Biochemist: What are the two sequences?

Structural biologist: The target is a bacterial DUF2958 domain-containing protein: MKLLTASLVKALQTNQTGKPLVKFFNPVGAATWLVSELDEDGDTLFGLADLGFGCPELGYISLQELQGLRLPFGLGIERDIHFSTDLTITEWADKARTAGSILQVA

The starting design is a 63-residue minibinder: MHPNYKIAAKYFKYKYSPEEFAVIKKAMDKLYIEKGGNEDNSSVSAQELIDEIKKLVEKLKNQ

Structure prediction before any mutation:
Amino acid sequence: MKLLTASLVKALQTNQTGKPLVKFFNPVGAATWLVSELDEDGDTLFGLADLGFGCPELGYISLQELQGLRLPFGLGIERDIHFSTDLTITEWADKARTAGSILQVA
Amino acid sequence: MHPNYKIAAKYFKYKYSPEEFAVIKKAMDKLYIEKGGNEDNSSVSAQELIDEIKKLVEKLKNQ
């Protein structure tokens, strides 16, 4: 299941702003990822991962691994096409650590 | 370089000006070498490194 358009791949590979451009989420759970960068290998993402257990963390994430996740009823990880933010990934990490999750950031 | 140091560096890169980050990055590189580089046998997380480096940044601000 493809999570990124060719346009988003280019944007993530050239993003120097530090702002997350993409949000992925588990449609049947609390897992959420905010992504600001994609490495030149086309697979290594950088962002803020919140698996739903109260420990949002900055880290590297495999795009192929996310696209390969299989959820009940044939579902997979989805991209939030309406996501937009003025905050950097660092501001998000601080706020999410305080809130205990990405979803609870006001 | 260990991934946790790379993650910590990105945290500070987007929090400070390029000039400030250059100073912070030098301090981080020294810390990485002092802890043994890739041979570090500590299970220090990226968040623990960020917290430790925040203390170093506060010392620099107070000079």
């Amino acid at each position: 299941m493809k999570l990124l358009t060719a346009s988003l791949v280019k944007a993530l590979q050239t993003n120097q702003t530090g702002k997350p451009l993409v949000k992925f989420f588990n449609p049947v759970g609390a897992a959420t990822w905010l992504v600001s960068e994609l490495d030149e290998d086309g697979d290594t993402l950088f962002g803020l991962a919140d698996l739903g257990f109260g420990c949002p963390e900055l880290g590297y994430i495999s795009l192929q691994e996310l696209q390969g996740l299989r959820l009940p009823f044939g579902l997979g990880i989805e991209r939030d096409i309406h996501f937009s933010t003025d905050l950097t990934i660092t501001e998000w990490a601080d706020k999410a650590r305080t809130a205990g999750s990405i979803l609870q950031v006001a | 370089m260990h991934p946790n140091y790379k993650i910590a560096a990105k945290y500070f890169k987007y929090k400070y000006s390029p000039e400030e980050f250059a100073v912070i990055k030098k301090a981080m590189d020294k810390l990485y070498i002092e802890k043994g580089g890739n041979e570090d046998n500590s299970s220090v997380s990226a968040q623990e490194l960020i917290d430790e480096i925040k203390k170093l940044v506060e010392k620099l601000k107070n000079q």

All structures and binding outcomes here are computed, and none is an experimental measurement.

Biochemist: Where does the binder sit?

Structural biologist: The target site comprises strand residues E37, F46, L58, G59 and Y60, loop residues Q16, T17, G18 and T88, and helical residues I89, T90, D94 and R97. Binder helix 1 presents K6, I7, K10, Y11, Y14 and K15, while its helix 3 brings Q47, D51 and K54 near target R97. Each round mutates the binder and compares it with the reference, the best design so far.

Biochemist: What does I53R do?

Structural biologist: Computed binding goes down sharply. Binder I53, in helix 3, has no stable target contact, yet the variant cannot be placed reliably. A long, charged arginine may disturb the binder's own fold.

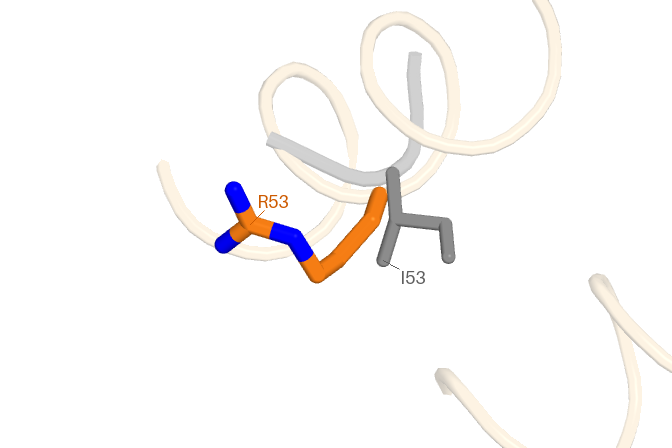
I53R overlaid on the earlier pose, with old side chain gray and new orange; target residues, blue in close-ups, are too distant to appear. Throughout, dashed lines are the polar contacts of just the one model drawn; the text follows the consensus of the predictions, so the two can differ.

Biochemist: And Y11N?

Structural biologist: It is predicted to bind far worse. Binder Y11 rests against target L58, T90 and D94, hydrogen bonding to D94 and, through a backbone bond, to T90. Asparagine leaves the pose uncertain, probably because it cannot fill the ring's space.

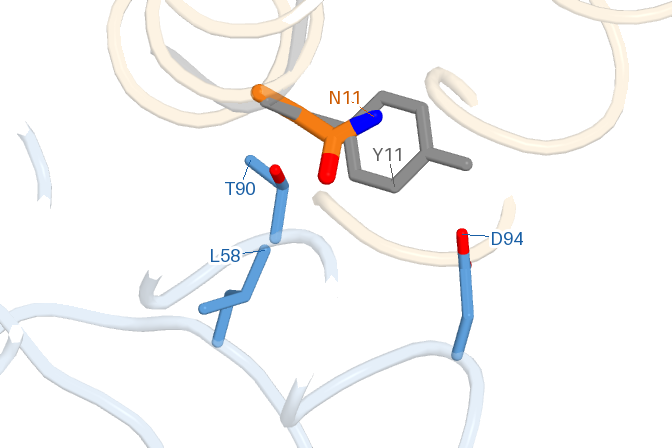
Y11N with target L58, T90 and D94.

Biochemist: How about Y11T?

Structural biologist: That also scores far below the reference, with no dependable pose. Threonine keeps a hydroxyl, but presumably lacks the reach to cover target L58 and meet D94.

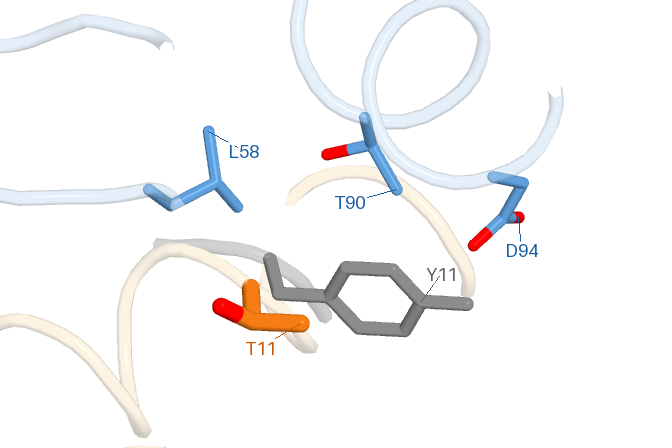
Y11T with target L58, T90 and D94.

Biochemist: What about I7V/K10Q/K15Q?

Structural biologist: Predicted binding is reduced. Binder I7 lies against target F46, L58, G59 and Y60, while K10 and K15 form salt bridges to target E37 and D94, respectively. The variant trims that hydrophobic side chain and removes both charges. Its placement is doubtful, and no single mutation can be blamed.

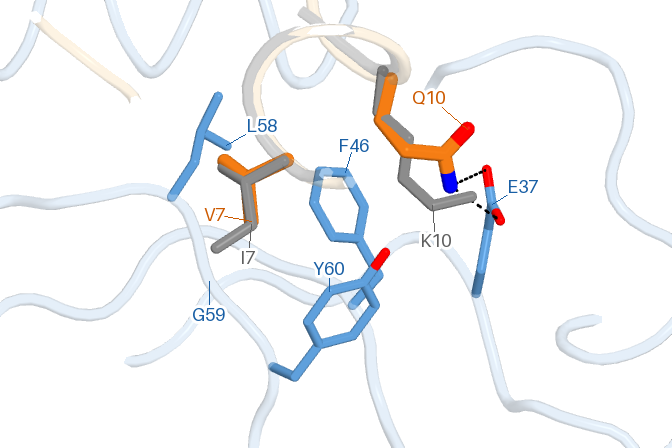
I7V/K10Q with target E37, F46, L58, G59 and Y60.

Biochemist: And K10E alone?

Structural biologist: It is predicted to destabilize the complex greatly, and the pose becomes unreliable. Besides pairing with target E37, the lysine leans on target F46 and Y60. Glutamate likely replaces attraction to E37 with repulsion.

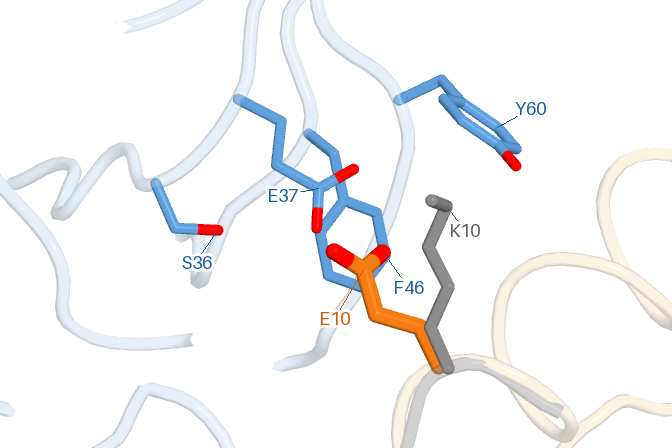
K10E overlaid on the earlier pose, with target E37, F46 and Y60.

Biochemist: What happens with Y11D/K15R/K54P?

Structural biologist: Computed binding drops steeply, without a trustworthy pose. Aspartate would replace the ring with an acid near target D94, and proline could distort binder helix 3. Either might outweigh arginine's retained charge or the removal of binder K54's charge from beside target R97.

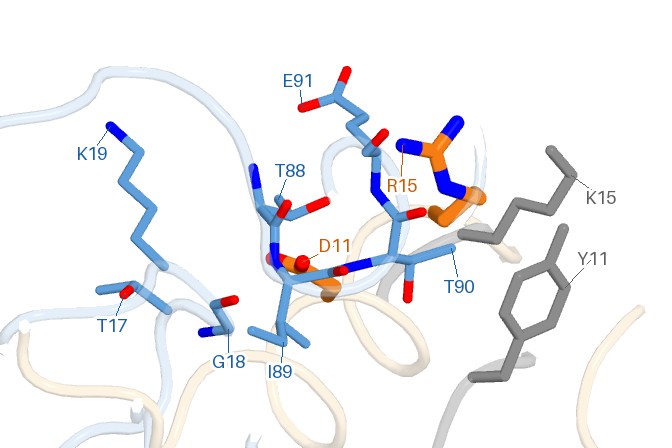
Y11D/K15R overlaid on the earlier pose, with target T17, G18, I89 and T90.

Biochemist: What does Y14H give?

Structural biologist: It scores below the reference. Binder Y14 covers target T17 and G18 and hydrogen bonds to E37. The shorter histidine may be unable to do both, though its position is uncertain.

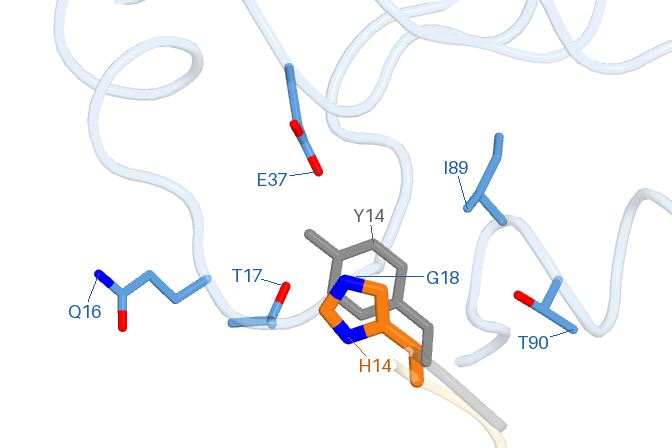
Y14H with target T17, G18 and E37.

Biochemist: And K10W/K15T/Q47E?

Structural biologist: Predicted binding is greatly reduced. Glutamate might suit target R97, which binder Q47 touches, but the lysines that pair with target E37 and D94 are gone, and tryptophan adds bulk. With no clear pose, those effects cannot be separated.

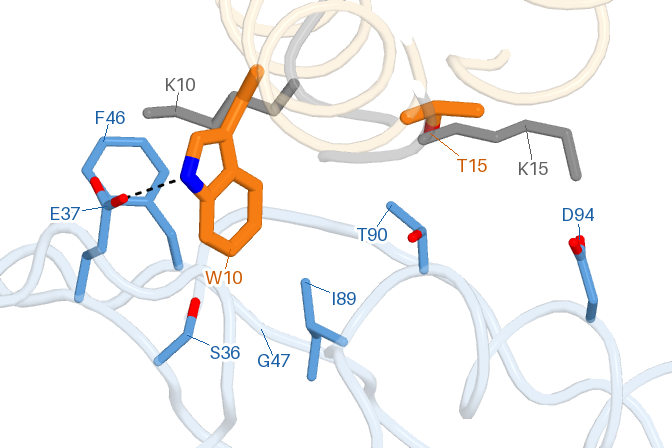
K10W/K15T with target E37, F46, T90 and D94.

Biochemist: How does Y11F/Q47E/K54Y fare?

Structural biologist: It is predicted to bind much worse, and its placement is unresolved. Phenylalanine keeps the ring but lacks a hydroxyl to offer target D94. That could matter, as could the two changes near target R97.

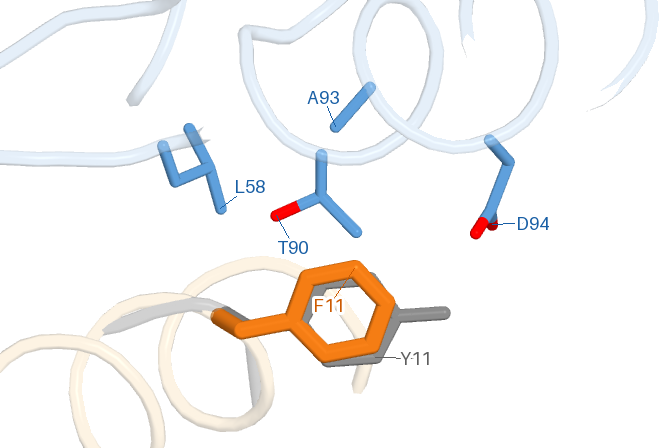
Y11F with target L58, T90 and D94.

Biochemist: What about V23K?

Structural biologist: Computed binding goes up, and this becomes the reference. Neither side chain at this helix 2 position keeps contact with the target, so direct contacts don't explain the gain. Lysine may suit a solvent-facing spot on the helix better.

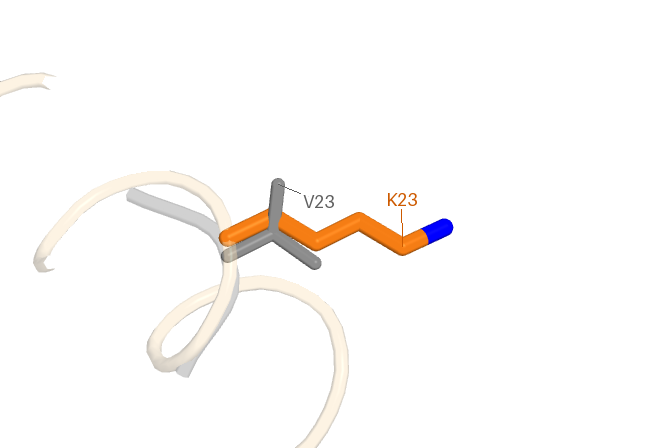
V23K, with no target residue near enough to draw.

Biochemist: And Y11R on that background?

Structural biologist: It scores far below the new reference, with no reliable pose. Arginine could in principle pair with target D94, but its flexible chain seems a poor substitute for a ring against target L58 and T90.

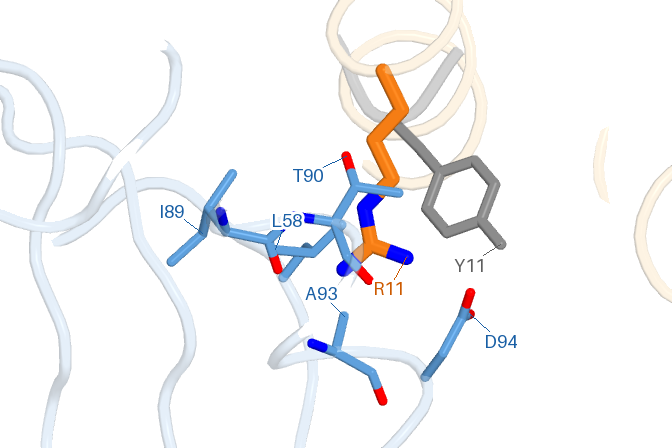
Y11R overlaid on the earlier pose, with target L58, T90 and D94.

Biochemist: What comes of P3Y/Y11H/K54L?

Structural biologist: The trio is predicted to destabilize the complex severely. Binder P3 only grazes target Y60, but K54 forms a salt bridge to target D94 in this reference, which leucine cannot do. Histidine also shortens the ring's reach at position 11. The pose is too doubtful to apportion the loss.

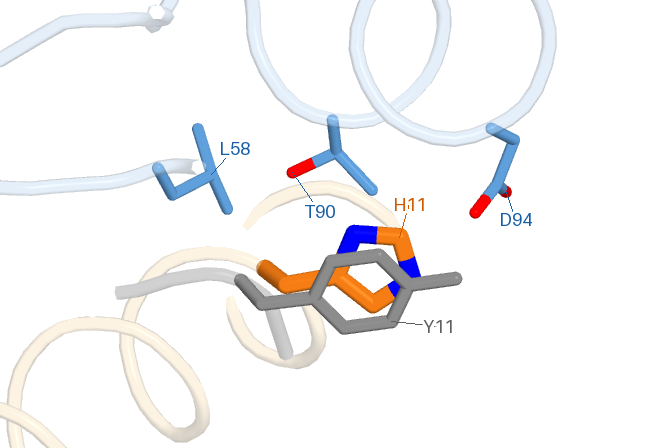
Y11H overlaid on the earlier pose, with target L58, T90 and D94.

Biochemist: And I7E/Y11F/K13Y?

Structural biologist: Computed binding goes far down, and placement is again uncertain. Glutamate would put a charge against hydrophobic target F46 and L58, while the Y11 hydroxyl disappears. Both look costlier than replacing binder K13, which just brushes target Q16, but none is isolated here.

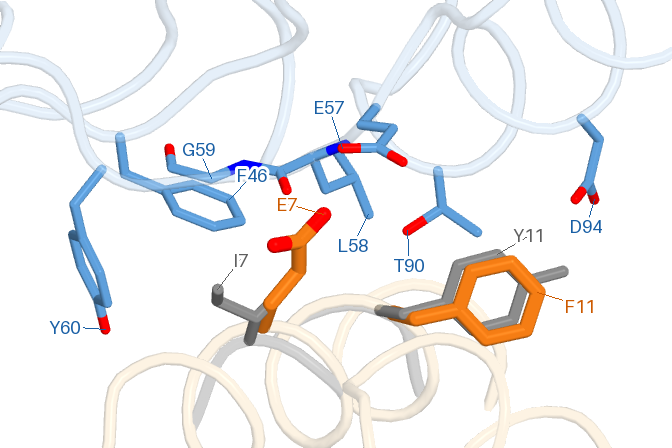
I7E/Y11F overlaid on the earlier pose, with target F46, L58, Y60 and D94.

Biochemist: What does N38D do?

Structural biologist: Predicted binding is essentially unchanged, so the reference stays. This binder loop position holds no lasting target contact as either amide or acid.

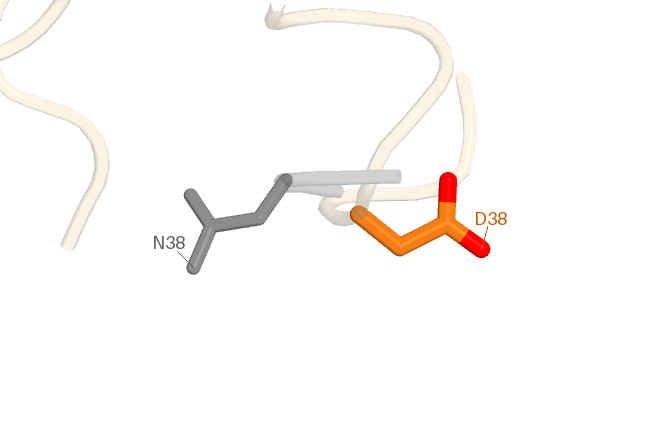
N38D, with no target residue near enough to draw.

Biochemist: How about K10F/Y14N/Q47W?

Structural biologist: It is predicted to bind worse. Binder F10 touches target E37, F46 and I89 but cannot form the salt bridge. N14 only skims target G18 and T90, without the hydrogen bond to E37, and Y11 loses its backbone bond to T90. W47 lies against target A93 and R97 and hydrogen bonds to the backbone of target P56, which apparently doesn't compensate.

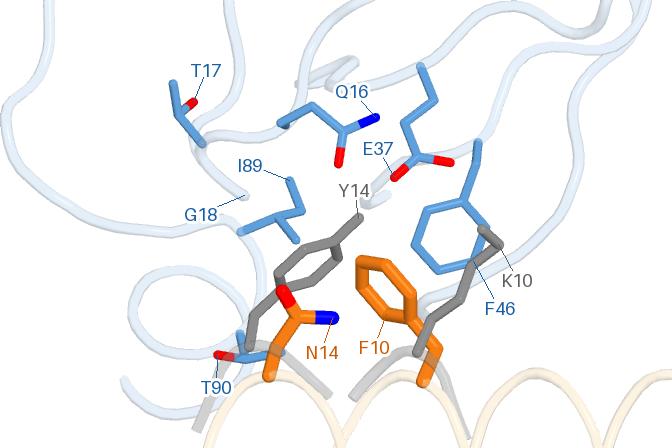
K10F/Y14N with target G18, E37, F46, I89 and T90.

Biochemist: And S43P?

Structural biologist: Predicted binding is improved, making this the reference. Neither residue at this loop position stays in touch with the target, although binder P3 now settles against target Y60 and K10 leaves it. Proline may stiffen the loop and subtly reposition the helices.

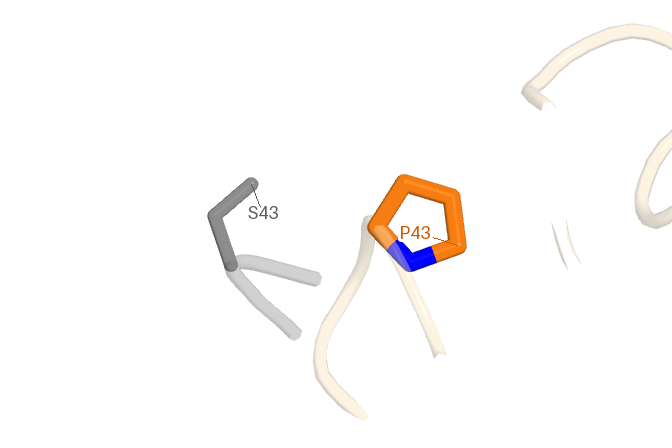
S43P with the old binder overlaid on the new pose and no target residue near enough to draw.

Biochemist: What about K6L/K15N/D51N?

Structural biologist: It scores far below the reference. Leucine maintains K6's contact with target Y60, but N15 trades the salt bridge to target D94 for a hydrogen bond to T90, and N51 loses the bridge to target R97. Binder Y11 also loses its backbone bond to T90, and Y14 shifts from target T17 toward T90. Renewed contact between binder K10 and target Y60, and relief of K54's like-charge encounter with R97, seem insufficient to offset this.

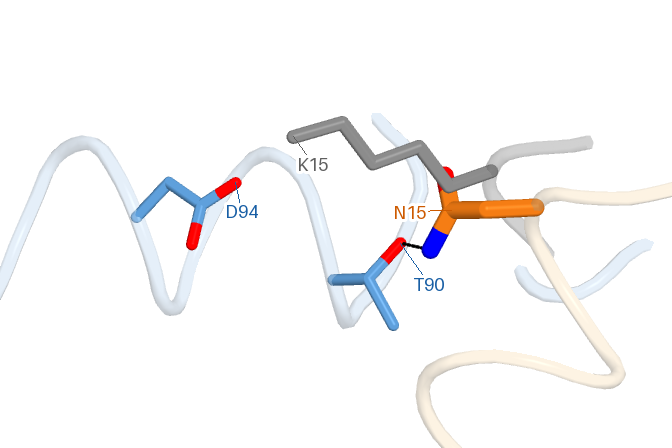
K15N with target T90 and D94.

Biochemist: And K6E/K15A/I53S?

Structural biologist: This set is predicted to stabilize the complex and becomes the reference. Binder E6 now hydrogen bonds to target Y60. A15 gives up the bridge to target D94 and only grazes T90, while S53 stays off the interface, apparently tolerated where the larger arginine was not. The new hydrogen bond may help, but the gain belongs to the set.

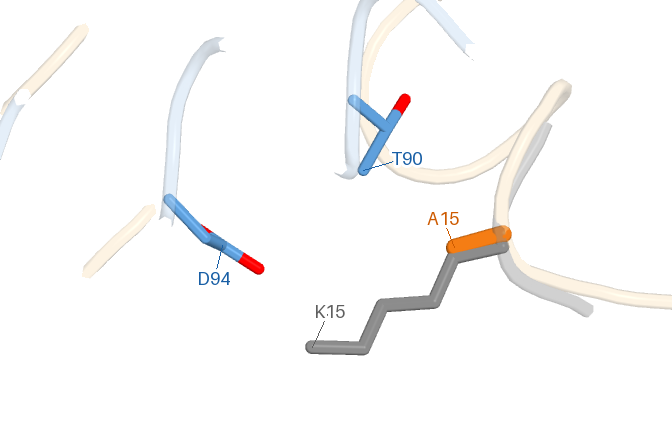
K15A with target T90 and D94.

Biochemist: What happens with P3K/A15K/V44L?

Structural biologist: It scores about level with the reference, which stays. Binder K3 touches target Y60 as proline did, and loop residue 44 remains off the interface. K15 regains its contact with target T90 and its bridge to D94 without a net gain, suggesting that bridge is dispensable, unless the other mutations mask a benefit.

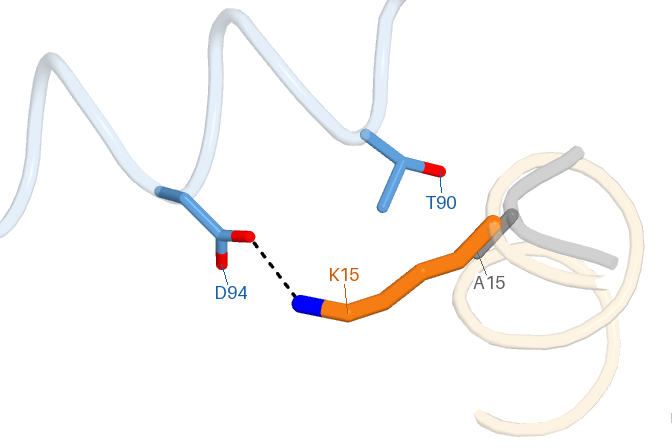
A15K with target T90 and D94.

Biochemist: Which design is best overall?

Structural biologist: The one carrying K6E/K15A/V23K/S43P/I53S, which has a confidently modelled interface and is predicted to bind far better than the start: MHPNYEIAAKYFKYAYSPEEFAKIKKAMDKLYIEKGGNEDNSPVSAQELIDESKKLVEKLKNQ

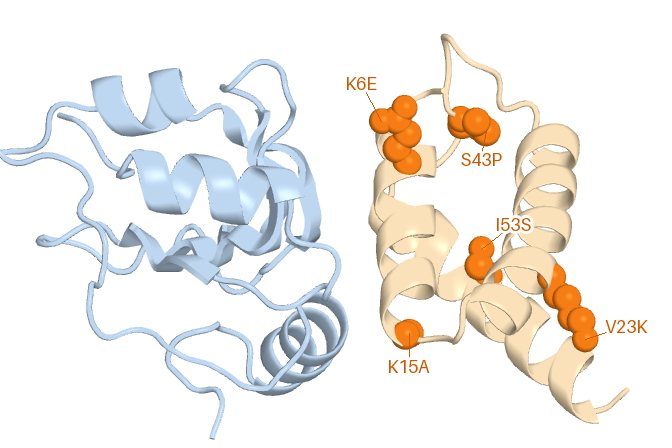
The final complex, with target pale blue, binder pale orange and side chains differing from the start as orange spheres.

Biochemist: So what does this target want from a binder?

Structural biologist: The predictions favor a helix carrying tyrosine at 11 against target L58, T90 and D94, lysine at 10 for target E37, and tyrosine at 14 spanning target T17, G18 and E37. They also favor keeping hydrophobic I7 over target F46 and L58, and acidic D51 opposite target R97, though those two change only in combinations. In the best model, binder P3 and E6 meet target Y60, Q47 touches target R97, and K54 pairs with target D94.

Position 15 can be small, and away from the interface K23 and P43 are favored. The predictions argue against an acid at 10, histidine at 14, arginine at 53, and small polar residues or arginine in place of Y11.